# Reading a nanobody interface with a bacterial HIRAN domain-containing protein

Target, a bacterial HIRAN domain-containing protein (possibly one domain of it): MGSTGSGNFSDYKRNIGNADQGGDSGQDRCSKAFNSSLEEVQTCQYFTNHGIVPPIGTEVHVNFIRPRLAVTDSNGFCIGYLPTSFNYLKACMDDNFNYEGIVSSSSNNPLPFVSVDIVHI

Starting nanobody: EVQVVESGGGLVQPGGSLRLSCAASGFTFESSKVSLGWYRQAPGNQHERVAIINFRGTIYYPDSVKGRFTISRDNAKNTGYLQMNSLKSEDTAVYYCAARILTGRILEYWGQGTQVTVSS

The two are predicted to dock like this:
Amino acid sequence: MGSTGSGNFSDYKRNIGNADQGGDSGQDRCSKAFNSSLEEVQTCQYFTNHGIVPPIGTEVHVNFIRPRLAVTDSNGFCIGYLPTSFNYLKACMDDNFNYEGIVSSSSNNPLPFVSVDIVHI
Amino acid sequence: EVQVVESGGGLVQPGGSLRLSCAASGFTFESSKVSLGWYRQAPGNQHERVAIINFRGTIYYPDSVKGRFTISRDNAKNTGYLQMNSLKSEDTAVYYCAARILTGRILEYWGQGTQVTVSS
Repeated sequence: MGSTGSGNFSDYKRNIGNADQGGDSGQDRCSKAFNSSLEEVQTCQYFTNHGIVPPIGTEVHVNFIRPRLAVTDSNGFCIGYLPTSFNYLKACMDDNFNYEGIVSSSSNNPLPFVSVDIVHI
Repeated sequence: EVQVVESGGGLVQPGGSLRLSCAASGFTFESSKVSLGWYRQAPGNQHERVAIINFRGTIYYPDSVKGRFTISRDNAKNTGYLQMNSLKSEDTAVYYCAARILTGRILEYWGQGTQVTVSS
């Protein structure tokens, strides 16, 4: 990052796009926060029931709905699915990690789109 | 410029107490959606989650520390805390603070760690 004296290891942004980076000893990647767009938004229950995507700031939770990781609202209605590159989170959830977050962006046009910021708990 | 810095580690006898601090700069807890966590790592082991306070204020502790450790934060001082009571030898580790800022691009910052040693 920039100039001398600012190379503190804690200053590096490690997790956007790098949730599965090497040196993975299992639980380390379970603790990484991430942002992701969701797949199949237009066919999931939330959109088909409401006709619109959830607004920015909507609370979300990650649930395993076989065979995929679904992102739901607080009532359990599916908003969309995480890309399969996040399937490792299932093992994390079996190891007592839970994942939640917020809708970070969403739009209805030209097609329904939702992205989420997710952290573990 | 954004960083978190741990302090408060040290050597303590079993049954003792320590309070760790996680001082944040470059962002504020009050104006940002922030999840704050404490983790520990002993040599040869993976990182272990020891306390989380998420962006909504929900708190998690694993069974290994529940009832003995307390996470908190002071928005006025822009500092998180881990109060560790009834310390045991198995609590010996390097303790790390991590902050995640939910901005539409997750930003994650880790401190350099502070050593806690519980030894008689």

Residues are numbered sequentially along each chain, without an antibody numbering scheme. All structures and binding outcomes here are computed, not measured.

The site lies mostly on the target's strands, where nonpolar I102, V119 and I121 are joined by H120 and acidic E59, E100 and D117. The nanobody's CDR1 loop rests on I102 and V119, CDR2 covers I121 and the two glutamates, and CDR3 reaches D117 and the stretch from S31 to N35. Its framework residues Y39 and R49 meet target H120.

## 1. T103G

Predicted affinity for the T103G variant goes up. In CDR3, T103 only grazes target D117, whereas G103 makes a backbone hydrogen bond to it in a shifted pose. Removing the branched side chain probably lets the main chain approach the aspartate. T103G is carried forward.

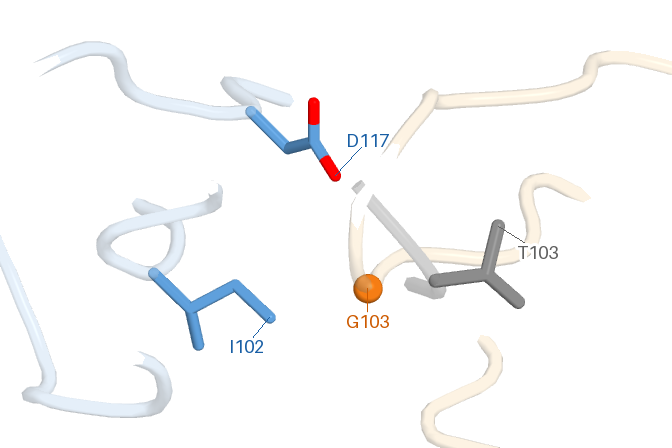
T103G near target I102 and D117, with the old side chain in gray, the new residue in orange and target residues in blue. Each close-up shows one of several predicted models, with close polar atoms joined by dashes; the text follows the consensus of the predictions, so the two can differ.

## 2. E108L

In the model, E108L appears to compromise binding severely. E108, in CDR3, lies against target Y12, but with leucine there the nanobody cannot be placed reliably on the target. Leucine is similar in size but nonpolar, so the loss of charge or polarity may be responsible. E108 stays.

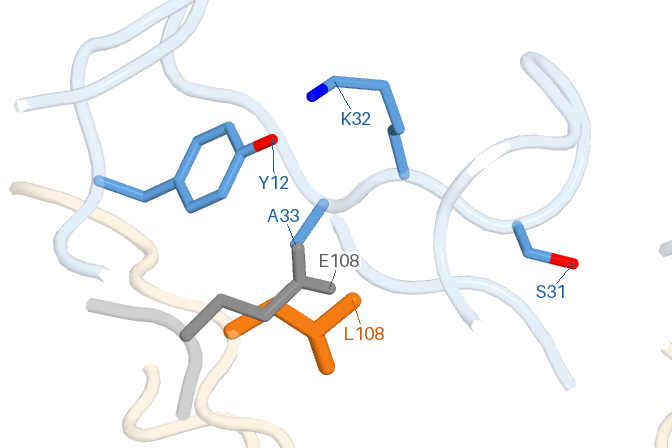
E108L overlaid on the earlier pose, with target Y12, S31, K32 and A33.

## 3. I52W

The I52W variant is predicted to bind far worse. I52, in CDR2, nestles against target H120 and I121, and the tryptophan version yields no dependable complex. The bulky indole ring probably overfills a space that isoleucine fits. The replacement is dropped.

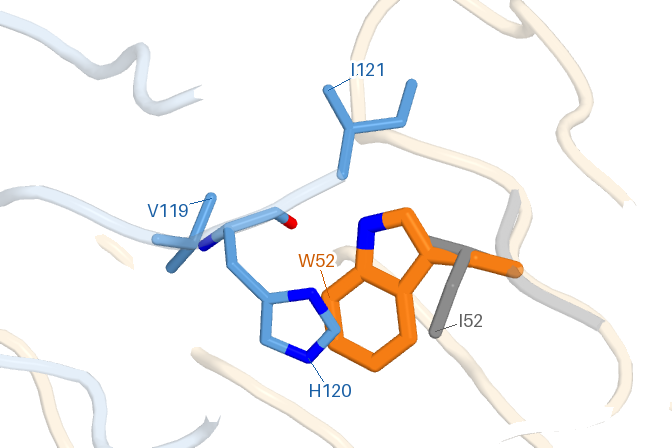
I52W overlaid on the earlier pose, with target V119, H120 and I121.

## 4. E108V

With E108V, computed binding deteriorates relative to the best design so far. Valine gives up the contact with target Y12 and only brushes target D11. The nanobody also shifts, separating its F55 from target V119 and its I106 from target N35. A smaller nonpolar residue seems no substitute for glutamate either, and E108 remains.

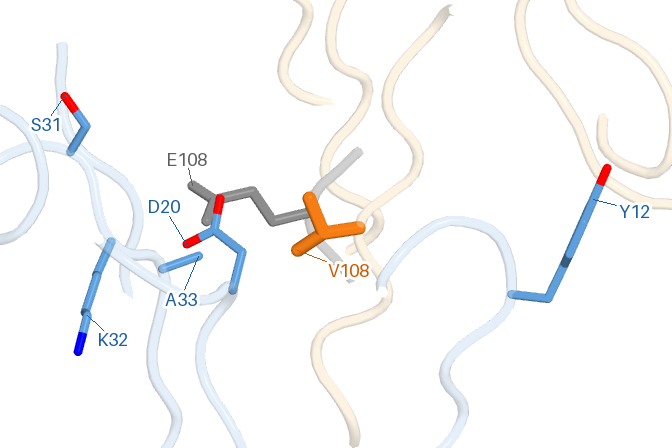
E108V with target Y12, D20, S31, K32 and A33.

## 5. G103A

The binder is altered by G103A, and its predicted grip stays about as it was. Alanine keeps the backbone hydrogen bond to target D117, suggesting room for a methyl group. As the pose moves, binder I106 leaves target N35 and binder E108 leaves target Y12, so the Y12 contact alone is unlikely to explain glutamate's value. The best design so far keeps G103.

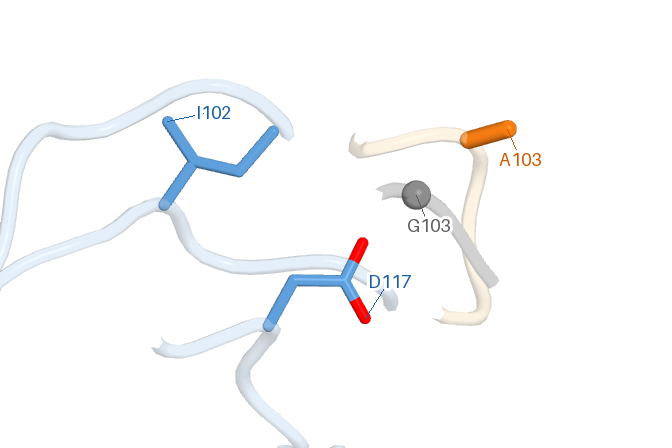
G103A with target I102 and D117.

## 6. E108I

Predicted affinity for the E108I variant goes down sharply. Where glutamate meets target Y12, isoleucine gives no trustworthy arrangement to inspect. Leucine, valine and isoleucine differ in shape yet all fare worse, which points to their shared lack of a charged, polar tip. E108 is retained.

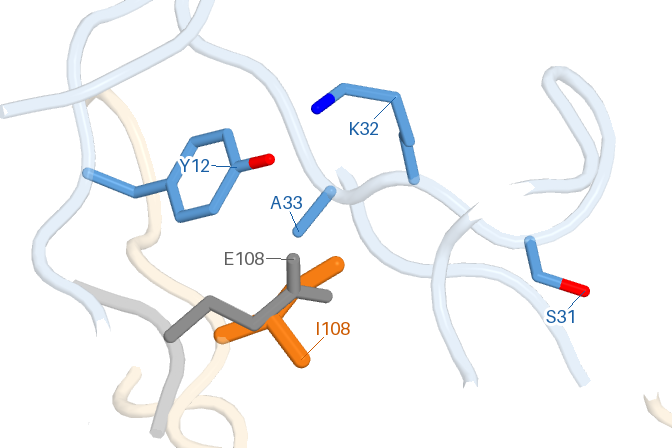
E108I overlaid on the earlier pose, with target Y12, S31, K32 and A33.

## 7. F55T

By the calculation, F55T appears to weaken binding greatly. The ring of F55, in CDR2, spreads over target E100, G101, I102 and V119, while threonine offers just a hydrogen bond to E100. In the altered pose, binder T58 also loses target I121, and binder I106 loses target A33 and F34. The polar bond apparently cannot repay so much lost packing, and F55 stays.

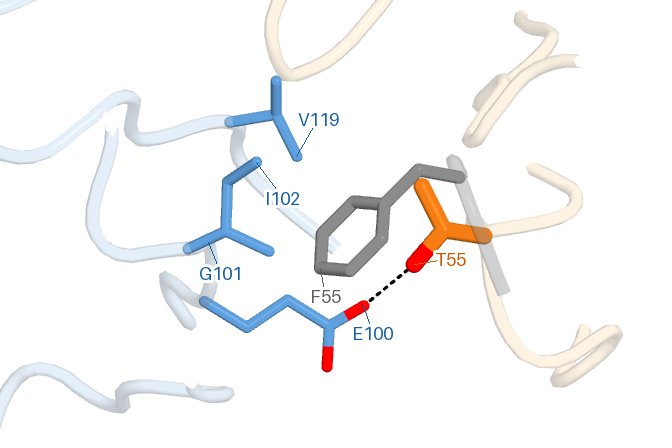
F55T with target E100, G101, I102 and V119.

## 8. R105Y+Y109D

The R105Y+Y109D variant is expected to bind far worse. Both positions are in CDR3 and at the margin of the interface, with R105 skimming target D117 and Y109 skimming target K13. No reliable complex emerges after the change, and such faint contacts neither explain why nor single out a replacement. Neither is kept.

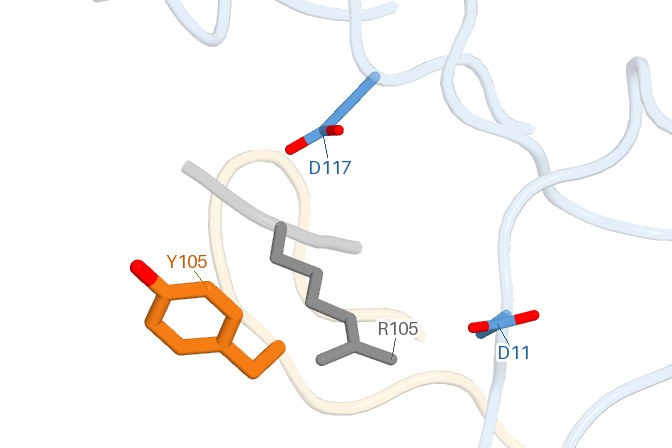
R105Y overlaid on the earlier pose, with target D11 and D117.

## 9. L102Y+E108M

With L102Y+E108M, modelled binding falls far below that of the best design so far. In CDR3, L102 sits among target G101, I102, D117 and V119, and E108 meets target Y12. The variant finds no convincing position. Tyrosine may crowd the leucine's site, but methionine is another nonpolar residue at 108, so either could be responsible. Both are discarded.

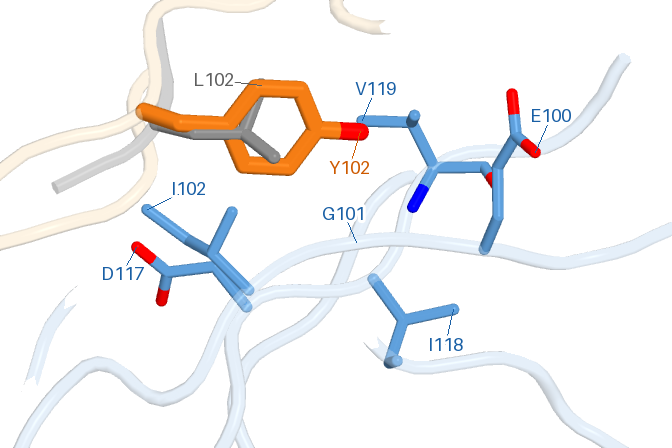
L102Y overlaid on the earlier pose, with target E100 to I102 and D117 to V119.

## 10. K33E

The binder is altered by K33E, and its predicted grip loosens drastically. K33, in CDR1, leans on target I102, whereas the glutamate version has no well-defined placement. Reversing the charge plausibly brings repulsion from a target surface that already carries E59, E100 and D117. K33 remains.

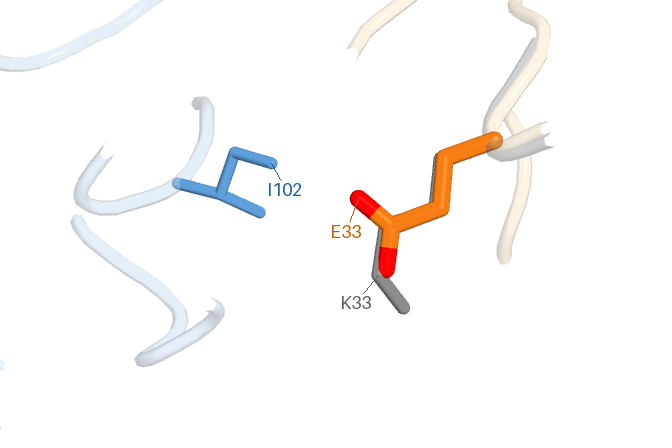
K33E overlaid on the earlier pose, with target I102.

## 11. R100Y+R105T

Predicted affinity for the R100Y+R105T variant goes up. In CDR3, Y100 preserves arginine's hydrogen bond to the backbone of target S31 and its contact with V119, and adds packing against A33. Tyrosine suits such a spot because it combines a flat ring with a polar tip. T105 has no stable partner, where R105 grazes target D117.

The pose adjusts too. Binder L107 settles on target A33, F34 and N35, while binder I106 releases A33 and F34 and binder F55 leaves target I102. Neither replacement is tested alone, so the gain belongs to the pair, and both are carried forward.

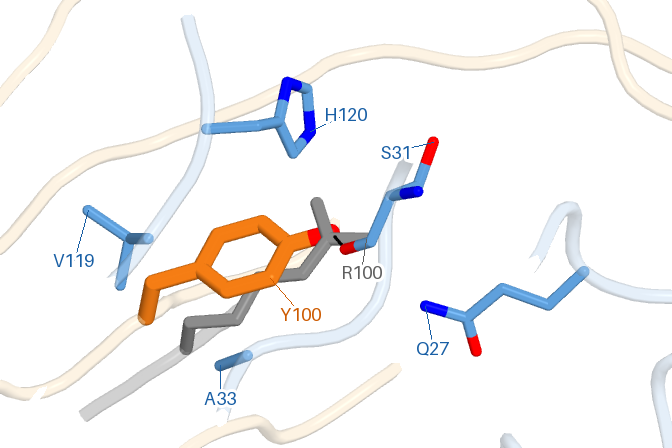
R100Y with target Q27, S31, A33, V119 and H120.

## 12. Y100K+E108R

In the model, Y100K+E108R appears to compromise binding severely. Beforehand, binder Y100 engages target S31, A33 and V119, and binder E108 now forms a hydrogen bond with target Q27. Afterwards, the complex cannot be modelled with confidence. Losing the ring, reversing the charge at 108, or both may be the cause. The pair is dropped.

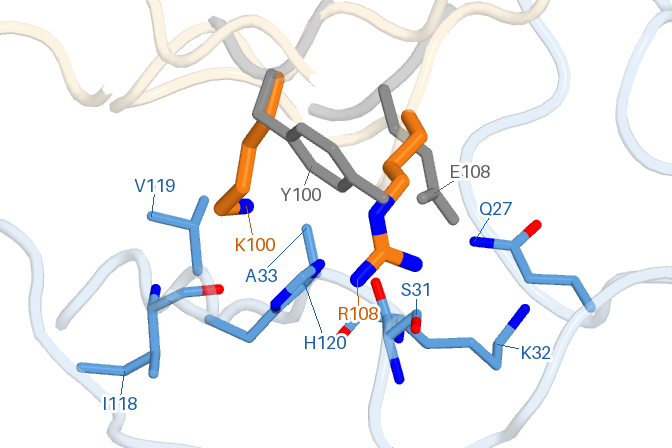
Y100K+E108R overlaid on the earlier pose, with target Q27, S31 to A33 and I118 to H120.

## 13. N54K

The N54K variant is predicted to bind far worse. N54, in CDR2, makes a hydrogen bond to target E100 and rests on target I121, but lysine leaves no credible bound arrangement. Although a positive charge complements glutamate, lysine is probably too long for the gap that asparagine spans. N54 stays.

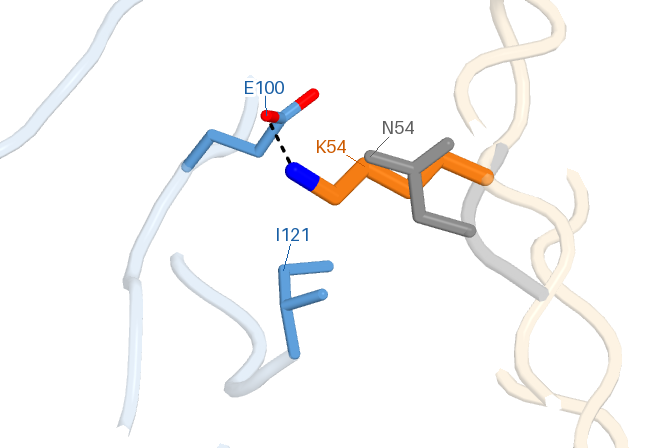
N54K with target E100 and I121.

## 14. G104R+I106V

With G104R+I106V, computed binding improves on the best design so far. The local CDR3 contacts do not explain this: residue 104 only brushes target D117 before and after, and residue 106 has no lasting contact in either form.

The differences lie elsewhere in the shifted pose. Binder K33 gains a salt bridge to target E59, binder Q46 meets target S25, and binder H47 makes a hydrogen bond to target D28, while binder R56 stops packing against E59. The benefit may therefore be indirect. The replacements go forward together.

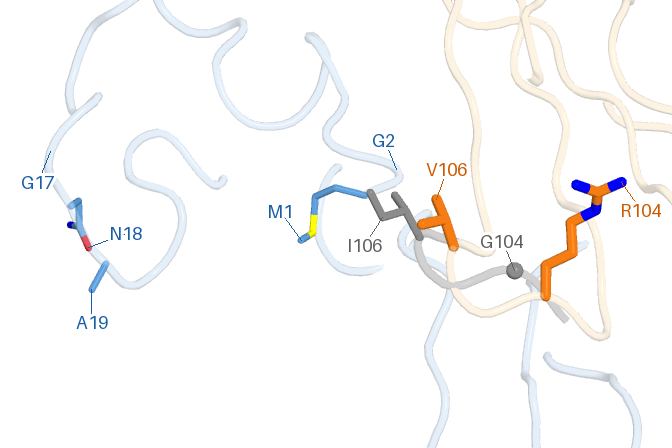
G104R+I106V with target M1, G2, G17, N18 and A19.

## 15. Y60K

The binder is altered by Y60K, and its predicted grip tightens. Y60, in CDR2, lies against target N96 and I121. K60 keeps the I121 packing and forms hydrogen bonds to the backbone of both residues, although the pose shifts and binder Q46 loses target S25. Lysine's flexible stem can likely cover the isoleucine while its amino group reaches backbone oxygens. Y60K is kept.

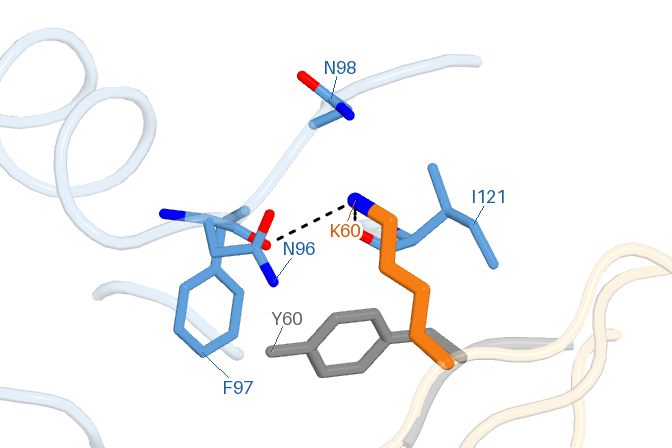
Y60K with target N96, F97, N98 and I121.

## The final design

The best design overall carries Y60K+R100Y+T103G+G104R+R105T+I106V. It is predicted to bind far better than the starting nanobody, and its interface is modelled with confidence.

Final sequence: EVQVVESGGGLVQPGGSLRLSCAASGFTFESSKVSLGWYRQAPGNQHERVAIINFRGTIKYPDSVKGRFTISRDNAKNTGYLQMNSLKSEDTAVYYCAAYILGRTVLEYWGQGTQVTVSS

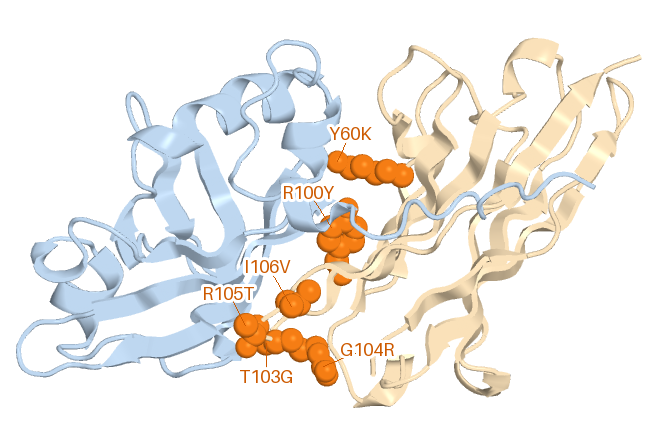
The whole final complex, with the target in pale blue, the binder in pale orange and side chains that differ from the start as orange spheres.

## What this target wants from a binder

Around target H120 and I121, the predictions favor moderately sized nonpolar packing from binder I52, surrounded by hydrogen bonds from binder Y39, R49 and K60. Facing target E59 and E100, they favor positive K33 and R56, a short polar N54 and an aromatic F55.

In CDR3, they favor glycine or alanine at 103, where the backbone bonds to target D117, and glutamate at 108. The best model also puts binder L102 against target I102 and V119, binder L107 against target A33 and F34, and the hydrogen-bonding aromatic Y100 against target S31, A33 and V119. The separate value of these last three is untested, as is that of binder positions 104 to 106.

The predictions argue against a bulky ring at binder position 52, a negative charge at 33, a long lysine at 54, a small polar residue at 55 and nonpolar side chains at 108.